Side-chain swaps in a minibinder against a Streptomyces roadblock/LC7 domain-containing protein

Target, a Streptomyces roadblock/LC7 domain-containing protein (possibly one domain of it): MTNPEIQTILDRRVQEIAHVAGAVVVSEDGIFQYMSGWPETSSNDPTKDPAQMRRAHGEHRAALATGLNSLTQQVAATDGDDAERVIVEMKRGWCVTSRSGKRSIIALYAAKDAALGQLGYELTLLADQLGPLLDVERREVRAPGHAS

Starting binder: LKYIRIRLEYFDDGGMEIELIFVDDDVDDEASYPRASFFVPNDGDDVGTRRMSLRLPNGKIVKFLFPTFRRRRRQ

Backbone model:
């Protein structure tokens, strides 16, 4: 179940930010929540299900973002610090991630010619915009059945 | 300025190598930057998690959960 307001914001920001190919939002425990960008997999192979392929790419990217976030938080903790942002260099581009709200991670994937400073800035704005919306969903579930 | 750069090398049907590079912008010799790396194998049929340990250049060991990836074979 997705929040259409979050999806709309994500779609708009992915289109507006230069050199961004797509984005994923994932919970800190690795559950894929949203994606934007990357059309259905462009394949000349008619035996492949485009929706399944796009979903598989999204799940892969979400899991990766979660694992990298976990790793970098542990590394930062060795210095008594917290990781705010992760920057990943890949053969074909960059992945930058940041926490959004209390329990979510946003990852942006961008082409190699993207400016990392601009990516970081845009990611911060997006994380700030989405965080309250993501947190509201979680807050509404937090007290099921307990008497107050 | 000091920070950590992550290099990710992704193999189509195998595993993935992740390398942490401990960058010091005041040092021009990239070969001198300390590094730590680990390998995430292609681990069978499912996406799961694996407990990993990594020895950092400062001698400390971090423990973390990392997703395992596999080539999906139409499960």
């Amino acid at each position: 179940m997705t929040n259409p307001e979050i999806q709309t914001i994500l779609d708009r920001r992915v289109q507006e930010i230069a050199h961004v190919a797509g984005a994923v939002v994932v919970s800190e425990d690795g559950i894929f929540q949203y994606m934007s960008g990357w059309p259905e997999t462009s394949s000349n192979d008619p035996t492949k299900d485009p929706a399944q392929m796009r979903r598989a790419h999204g799940e892969h990217r979400a899991a990766l973002a979660t694992g990298l976030n976990s790793l970098t938080q542990q590394v930062a903790a060795t210095d008594g610090d917290d990781a705010e942002r992760v920057i990943v260099e890949m053969k074909r581009g960059w992945c930058v991630t940041s926490r959004s709200g209390k329990r979510s991670i946003i990852a942006l994937y961008a082409a190699k010619d993207a400016a990392l400073g601009q990516l970081g800035y845009e990611l911060t704005l997006l994380a700030d915009q989405l965080g309250p919306l993501l947190d509201v969903e979680r807050r509404e579930v937090r007290a099921p059945g307990h008497a107050s | 300025l000091k920070y950590i750069r992550i290099r990710l090398e992704y193999f189509d049907d195998g595993g993935m190598e992740i390398e942490l590079i401990f960058v010091d912008d005041d040092v021009d010799d990239e070969a001198s930057y300390p590094r730590a790396s680990f390998f995430v194998p292609n681990d069978g049929d499912d996406v799961g998690t694996r407990r990993m340990s990594l020895r950092l250049p400062n001698g400390k060991i971090v423990k973390f959960l990392f997703p395992t990836f596999r080539r999906r074979r139409r499960q």

All structures and outcomes were computed predictions, with nothing measured in a laboratory.

(1) The starting binder, the first template, received Leu8Ile + Phe64Ser + Phe69Thr. Leu8 had touched target Leu64, Val88 and Met90 and paired backbones with Glu89; binder Phe64 had touched target Leu71, and Phe69 target His60, Ala63 and Leu64. Predicted affinity fell sharply, and no reliable bound arrangement emerged. Losing two rings probably uncovered nonpolar helix surface, although no swap was isolated.

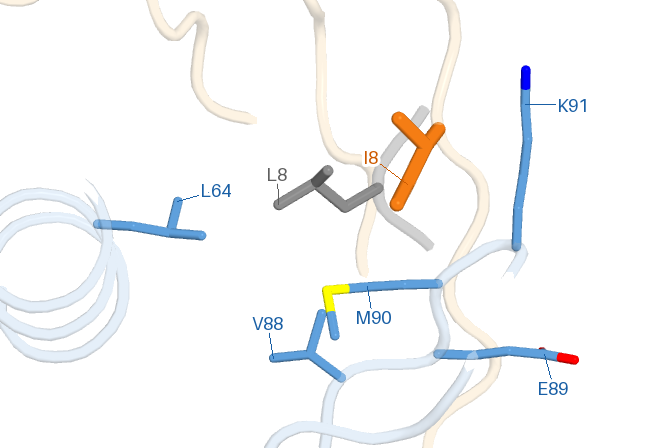
Leu8Ile overlaid on the template's pose, with the old side chain gray, the new one orange, and target Leu64, Val88, Glu89 and Met90 blue. Here and below, any dashes link polar atoms that lie close in one sampled model; some don't hold up in repeat predictions, and the text doesn't count them.

(2) In Ile18Phe + Asn58Gln + Val62Leu, the old residues had respectively contacted target Leu68, grazed Thr78 and rested against Gln74. Predicted affinity was essentially unchanged, and the template stayed. Phe18 added target Leu64, Gln58 hydrogen-bonded to target Thr78, and Leu62 added target Val75. Losses elsewhere, including binder Lys60's hydrogen bond to target Thr78, may have offset these gains.

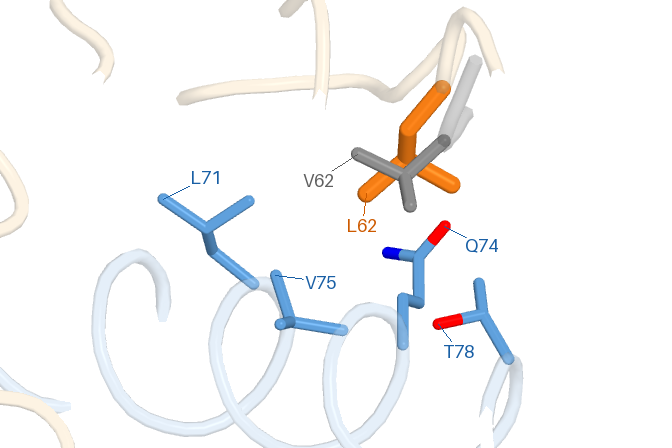
Val62Leu with target Leu71, Gln74, Val75 and Thr78.

(3) Leu54Val + Leu56Ile + Phe66Tyr came next. Leu54 had brushed target Leu71, Leu56 had met target Val75, and Phe66 had covered target Leu64, Gly67 and Leu68. The modelled interaction became much weaker, leaving the binder's position uncertain. A hydroxyl may be costly on that nonpolar patch, but the two beta-branched replacements could also have disturbed packing.

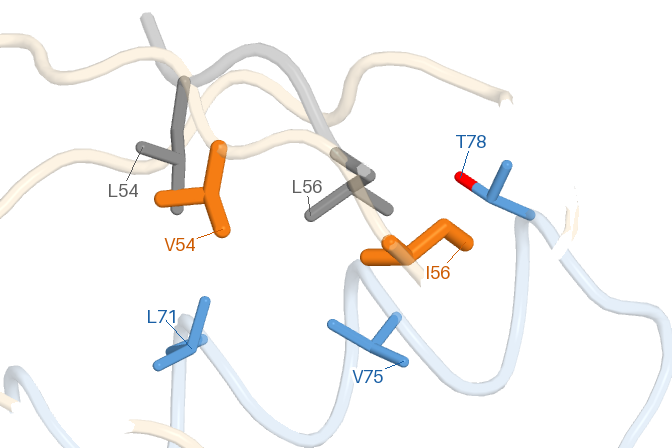
Leu56Ile and Leu54Val with target Leu71, Val75 and Thr78.

(4) Phe64Tyr alone altered a binder ring lying against target Leu71. The swap was predicted to impair binding. Tyr64 kept that contact, while binder Phe22 gained target Val75 and binder Pro67 lost target Gly67. These shifts gave no clear explanation; partly burying a hydroxyl without a partner was one possibility.

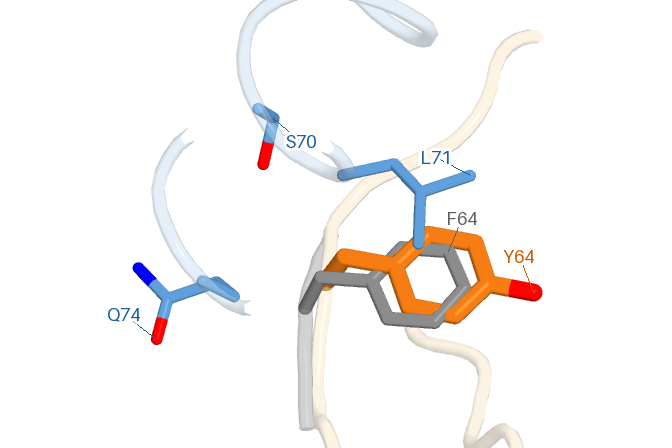
Phe64Tyr with target Ser70, Leu71 and Gln74.

(5) Asp28Pro + Asn42Val + Lys63Glu changed two loop residues without persistent target contacts and a strand lysine that grazed target Gln74. Predicted affinity rose, and this variant became the template. The new residues added no contacts, though binder Val62 gained target Val75 and binder Pro67 lost target Gly67. Altered loop conformation or charge might explain what the contacts did not.

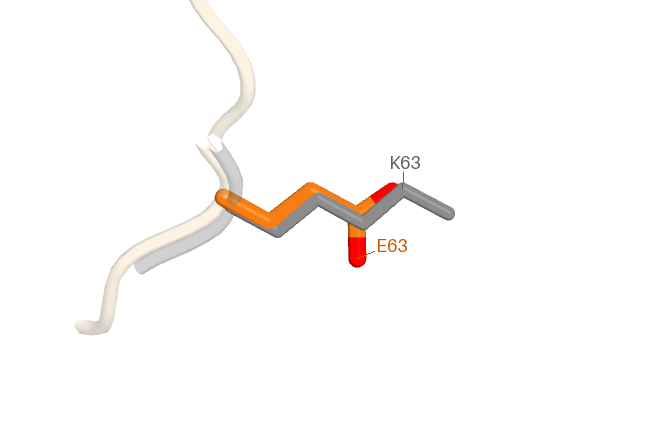
Lys63Glu, with no target residue near enough to be drawn.

(6) Leu56Phe + Phe64Leu + Phe69Tyr replaced residues touching, respectively, target Val75, Leu71, and both His60 and Ala63. The combination was predicted to diminish binding greatly. No dependable complex was obtained, perhaps because three side chains fitted to the target helix had changed shape together.

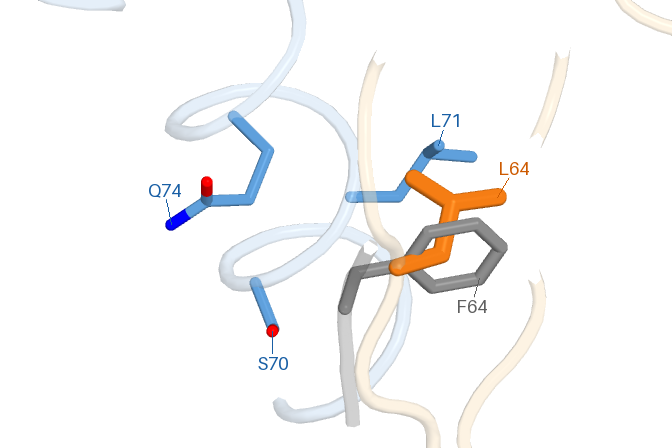
Phe64Leu overlaid on the template's pose, with target Ser70, Leu71 and Gln74.

(7) The next variant carried Leu8Ala + Val62Asn + Phe66Leu. Leu8 had contacted target Leu64, Val88 and Met90; Val62, target Gln74 and Val75; and Phe66, target Leu64, Gly67 and Leu68. Predicted affinity dropped steeply, and the binder could not be placed with confidence. Each swap reduced nonpolar surface, which plausibly left too little to bury.

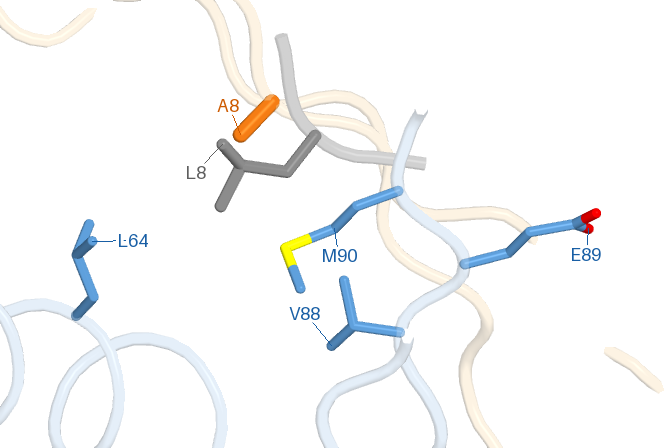
Leu8Ala with target Leu64, Val88, Glu89 and Met90.

(8) In Arg5Asn + Glu63Gln + Phe66Val, Arg5 had skimmed target Ile87 and Glu89, Glu63 had grazed target Gln74, and Phe66 had covered target Leu64, Gly67 and Leu68. A far weaker modelled interaction followed, without a trustworthy pose. Valine was probably too short to replace a ring lying over glycine, although two charges were also removed.

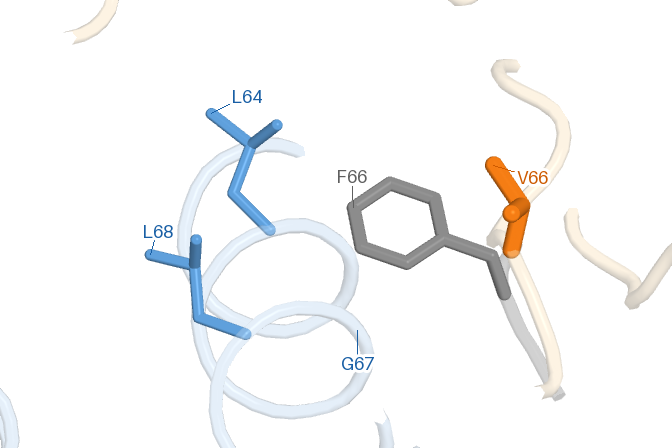
Phe66Val with target Leu64, Gly67 and Leu68.

(9) Ile6Trp + Glu63Thr + Pro67Tyr followed. Ile6 had touched target Leu68 and Val88 and paired backbones with Glu89; Glu63 had brushed target Gln74, and Pro67 had met target Ala63. Predicted affinity fell heavily, and the binding geometry was unresolved. The two large rings may have crowded the interface.

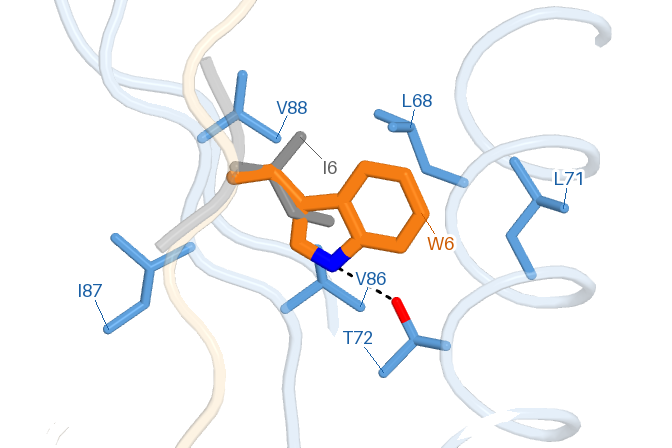
Ile6Trp with target Leu68, Leu71, Thr72 and Val88.

(10) Ile6Trp + Ile18Tyr + Pro67Tyr repeated two of those swaps and added one at Ile18, then only lightly touching target Leu68 and Leu71. This was predicted to impair binding severely. Trp6 added packing with target Leu71 and hydrogen bonds to Thr72 and the Ile87 backbone, and Tyr18 met target Leu68. However, Tyr67 held no stable contact, and binder Leu8 and Phe66 both lost target Leu64. The extra bulk seemed to gain contacts at the expense of existing packing.

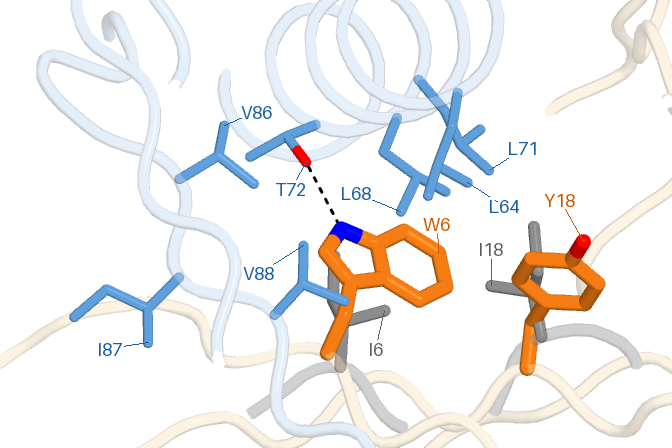
Ile6Trp and Ile18Tyr with target Leu64, Leu68, Leu71, Thr72, Ile87 and Val88.

(11) Phe64Leu, now alone, replaced the binder ring against target Leu71. The modelled interaction weakened greatly, with no convincing placement of the binder. This swap could therefore have sufficed for the loss in variant 6. Since leucine is also hydrophobic, the ring's size and flat shape probably mattered.

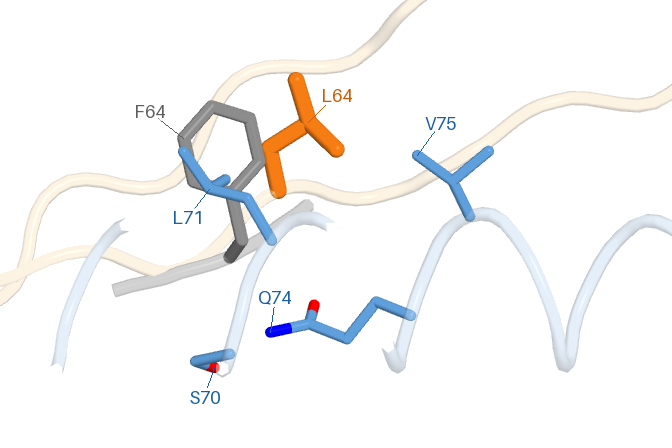
Phe64Leu with target Ser70, Leu71, Gln74 and Val75.

(12) In Ile6Thr + Met52Phe + Glu63Lys, Ile6 had contacted target Leu68, Val88 and Glu89, Met52 had lacked a regular partner, and Glu63 had grazed target Gln74. Predicted affinity fell. Thr6 added a backbone hydrogen bond to target Ile87 but lost Leu68, while contacts at the other two positions were unchanged. A polar group in a nonpolar site, or the restored positive charge, may have been responsible.

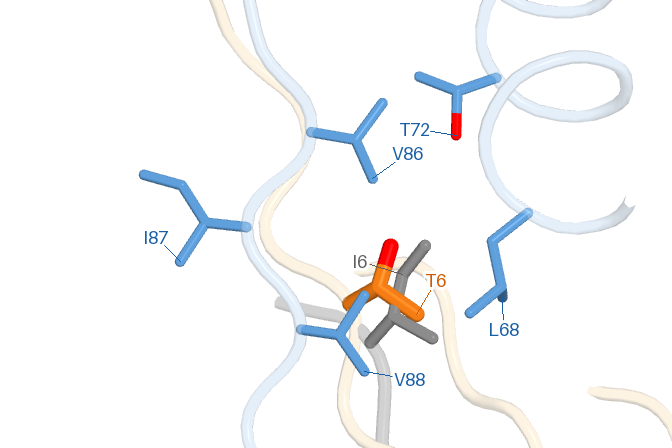
Ile6Thr with target Leu68, Thr72, Ile87 and Val88.

(13) Leu65Phe + Phe66Leu + Phe69Gly altered the binder's last strand. Leu65's backbone had hydrogen-bonded to target Ser70, Phe66 had covered target Leu64, Gly67 and Leu68, and Phe69 had touched target His60 and Ala63. The variant was predicted to diminish binding. The hydrogen bond disappeared, Leu66 reached only target Gly67, and Gly69 made no lasting contact, suggesting poorer coverage of the helix.

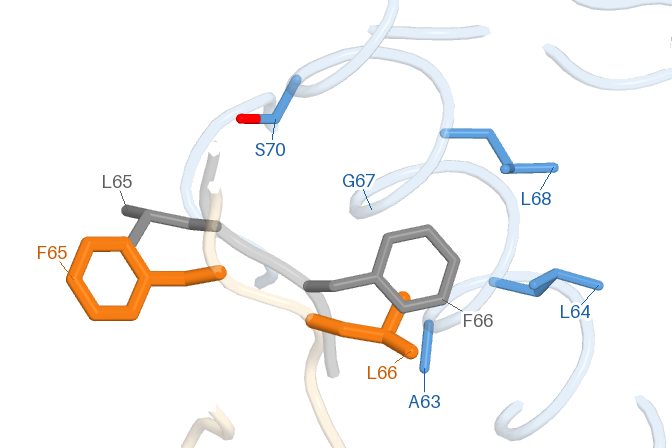
Phe66Leu and Leu65Phe with target Ala63, Leu64, Gly67, Leu68 and Ser70.

(14) Val62Tyr enlarged a residue resting against target Gln74 and Val75. The modelled interaction got weaker. Tyr62 touched target Leu71 and hydrogen-bonded to Gln74 but left Val75, and binder Lys60 lost both its packing and its hydrogen bond with target Thr78. The ring apparently disrupted more than its new contacts repaid.

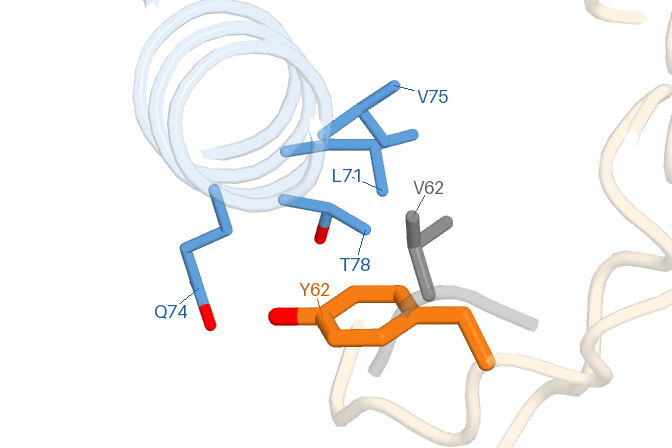
Val62Tyr with target Leu71, Gln74, Val75 and Thr78.

(15) Ile6Val + Ile61Thr + Val62Ile came next. Ile6 had contacted target Leu68, Val88 and Glu89; Ile61, nothing consistently; and Val62, target Gln74 and Val75. The swaps were predicted to improve binding and entered the template. Val6 lost target Leu68 but added backbone pairing with Ile87, Thr61 stayed uninvolved, and Ile62 made only glancing contacts. Binder Asn58, Pro67 and Phe69 gained target Thr78, Gly67 and Leu64, respectively. Thr6 had made the same pairing in variant 12, so valine's nonpolar character or better overall seating may have counted, though no swap could be credited alone.

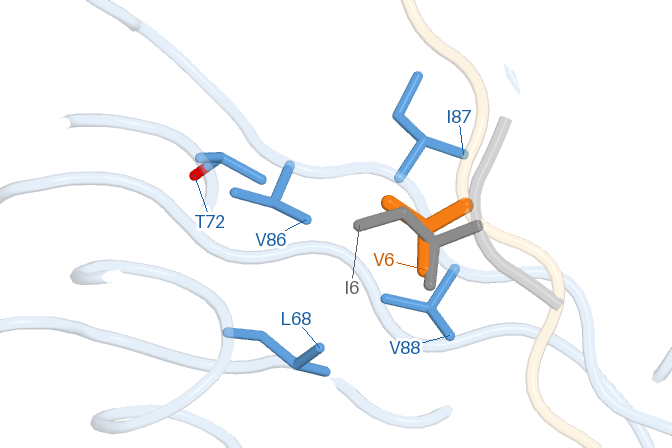
Ile6Val with target Leu68, Thr72, Ile87 and Val88.

(16) In Arg7Gln + Leu20Ala + Glu63Ala, Leu20 had pressed against target Leu71, while Arg7 and Glu63 had skimmed target Glu89 and Gln74, respectively. Predicted affinity fell sharply, and no credible pose remained. Shortening Leu20 may have opened a cavity, with the lost charges possibly contributing.

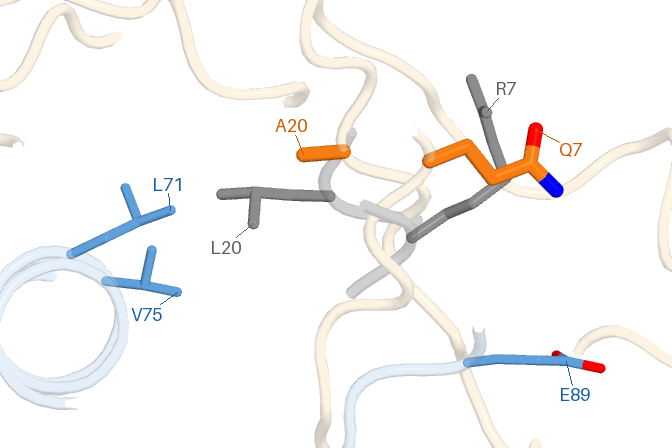
Leu20Ala and Arg7Gln with target Leu71, Val75 and Glu89.

(17) Arg7Ala + Tyr10His + Phe66Tyr followed. Arg7 had grazed target Glu89, Tyr10 had packed against and hydrogen-bonded to target His60, and Phe66 had covered target Leu64, Gly67 and Leu68. The modelled interaction was far weaker and its geometry uncertain. Tyr66 was shared with variant 3, again casting suspicion on its hydroxyl, but the shorter His10 might also have missed its partner.

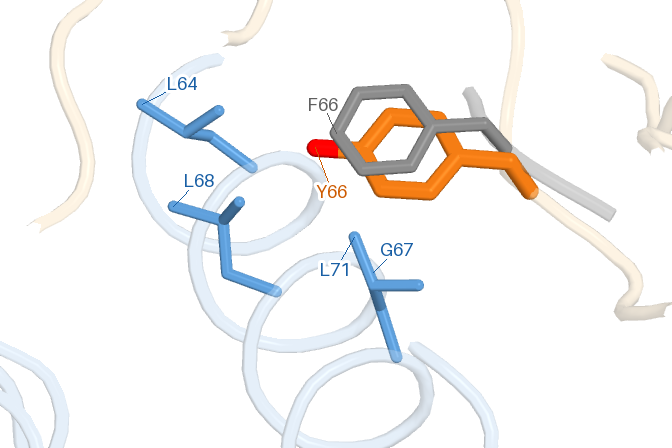
Phe66Tyr with target Leu64, Gly67, Leu68 and Leu71.

(18) Thr49Phe changed a strand residue that had no persistent target contact. It was predicted to boost binding and was carried into the template. Phe49 lay against target Gly30, Ala63 and Thr66, whose small size probably left room for a ring to extend the interface. Elsewhere, contacts were traded: binder Asp45 reached target Ala56, for example, while binder Leu8 lost target Val88.

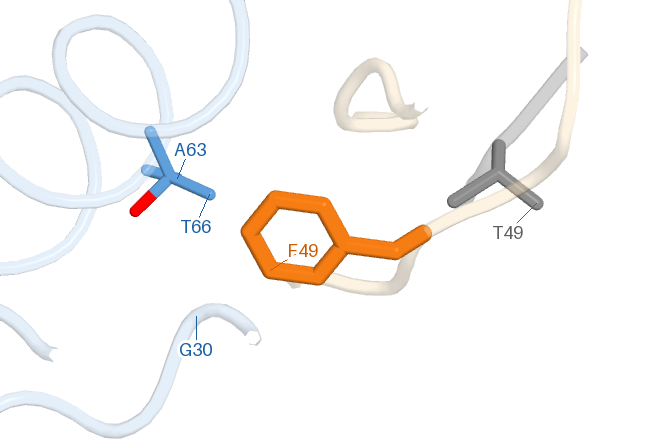
Thr49Phe with target Gly30, Ala63 and Thr66.

(19) In Leu8Val + Leu65Tyr + Arg72Gln, Leu8's side chain had touched target Leu64 and Met90, Leu65 had engaged target Asp29 and Ser70, and Arg72 had brushed target Glu59. Predicted affinity dropped greatly. Val8 kept backbone pairing with target Glu89 but packed only against Val88, and Tyr65 and Gln72 had no stable partners. Binder Phe49 also lost target Gly30 and Ala63, suggesting that the disturbance spread beyond the swapped sites.

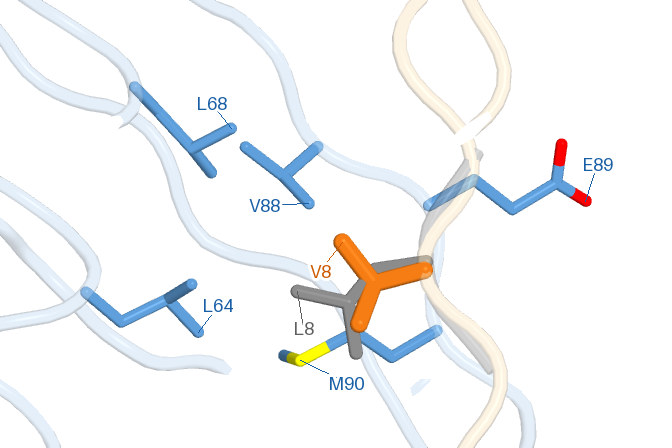
Leu8Val with target Leu64, Leu68, Val88, Glu89 and Met90.

The best design was variant 18, with predicted affinity far above the start. It carried Ile6Val + Asp28Pro + Asn42Val + Thr49Phe + Ile61Thr + Val62Ile + Lys63Glu, and its interface was modelled with confidence.

Final binder: LKYIRVRLEYFDDGGMEIELIFVDDDVPDEASYPRASFFVPVDGDDVGFRRMSLRLPNGKTIEFLFPTFRRRRRQ

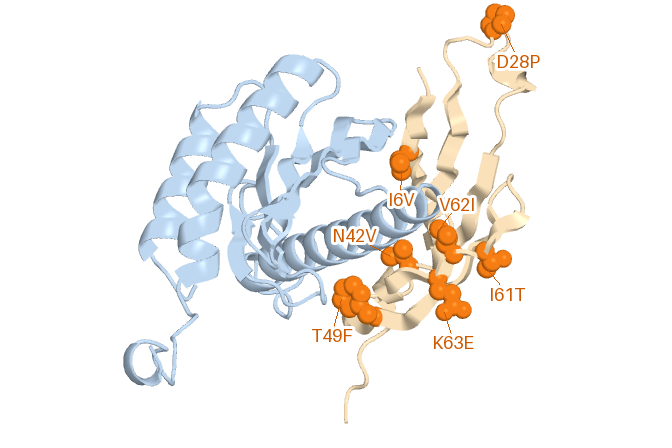
The final complex, with the target pale blue, the binder pale orange and side chains differing from the start as orange spheres.

The predictions favored a binder that paired one strand with the target backbone at Glu89 and covered the neighbouring helix with nonpolar side chains. On that binder strand, they favored a compact nonpolar Val6 against target Val88 and a full-length Leu8 reaching target Leu64 and Met90. Binder Arg7 supplied a salt bridge to target Glu89, and binder Tyr10 a hydrogen bond to target His60.

Along the helix, the clearest preferences, both from single swaps, were binder Phe64 against target Leu71 and binder Phe49 over target Gly30, Ala63 and Thr66. Combined swaps also supported keeping binder Leu20, Leu65, Phe66, Pro67 and Phe69. An aliphatic residue suited binder position 62, where tyrosine cost Lys60 its hold on target Thr78. The predictions disfavored shrinking the interface phenylalanines or adding hydroxyls to them, shortening binder Leu8 or Leu20, and placing large rings at binder positions 6 and 67, although most of these changes were seen only in combination.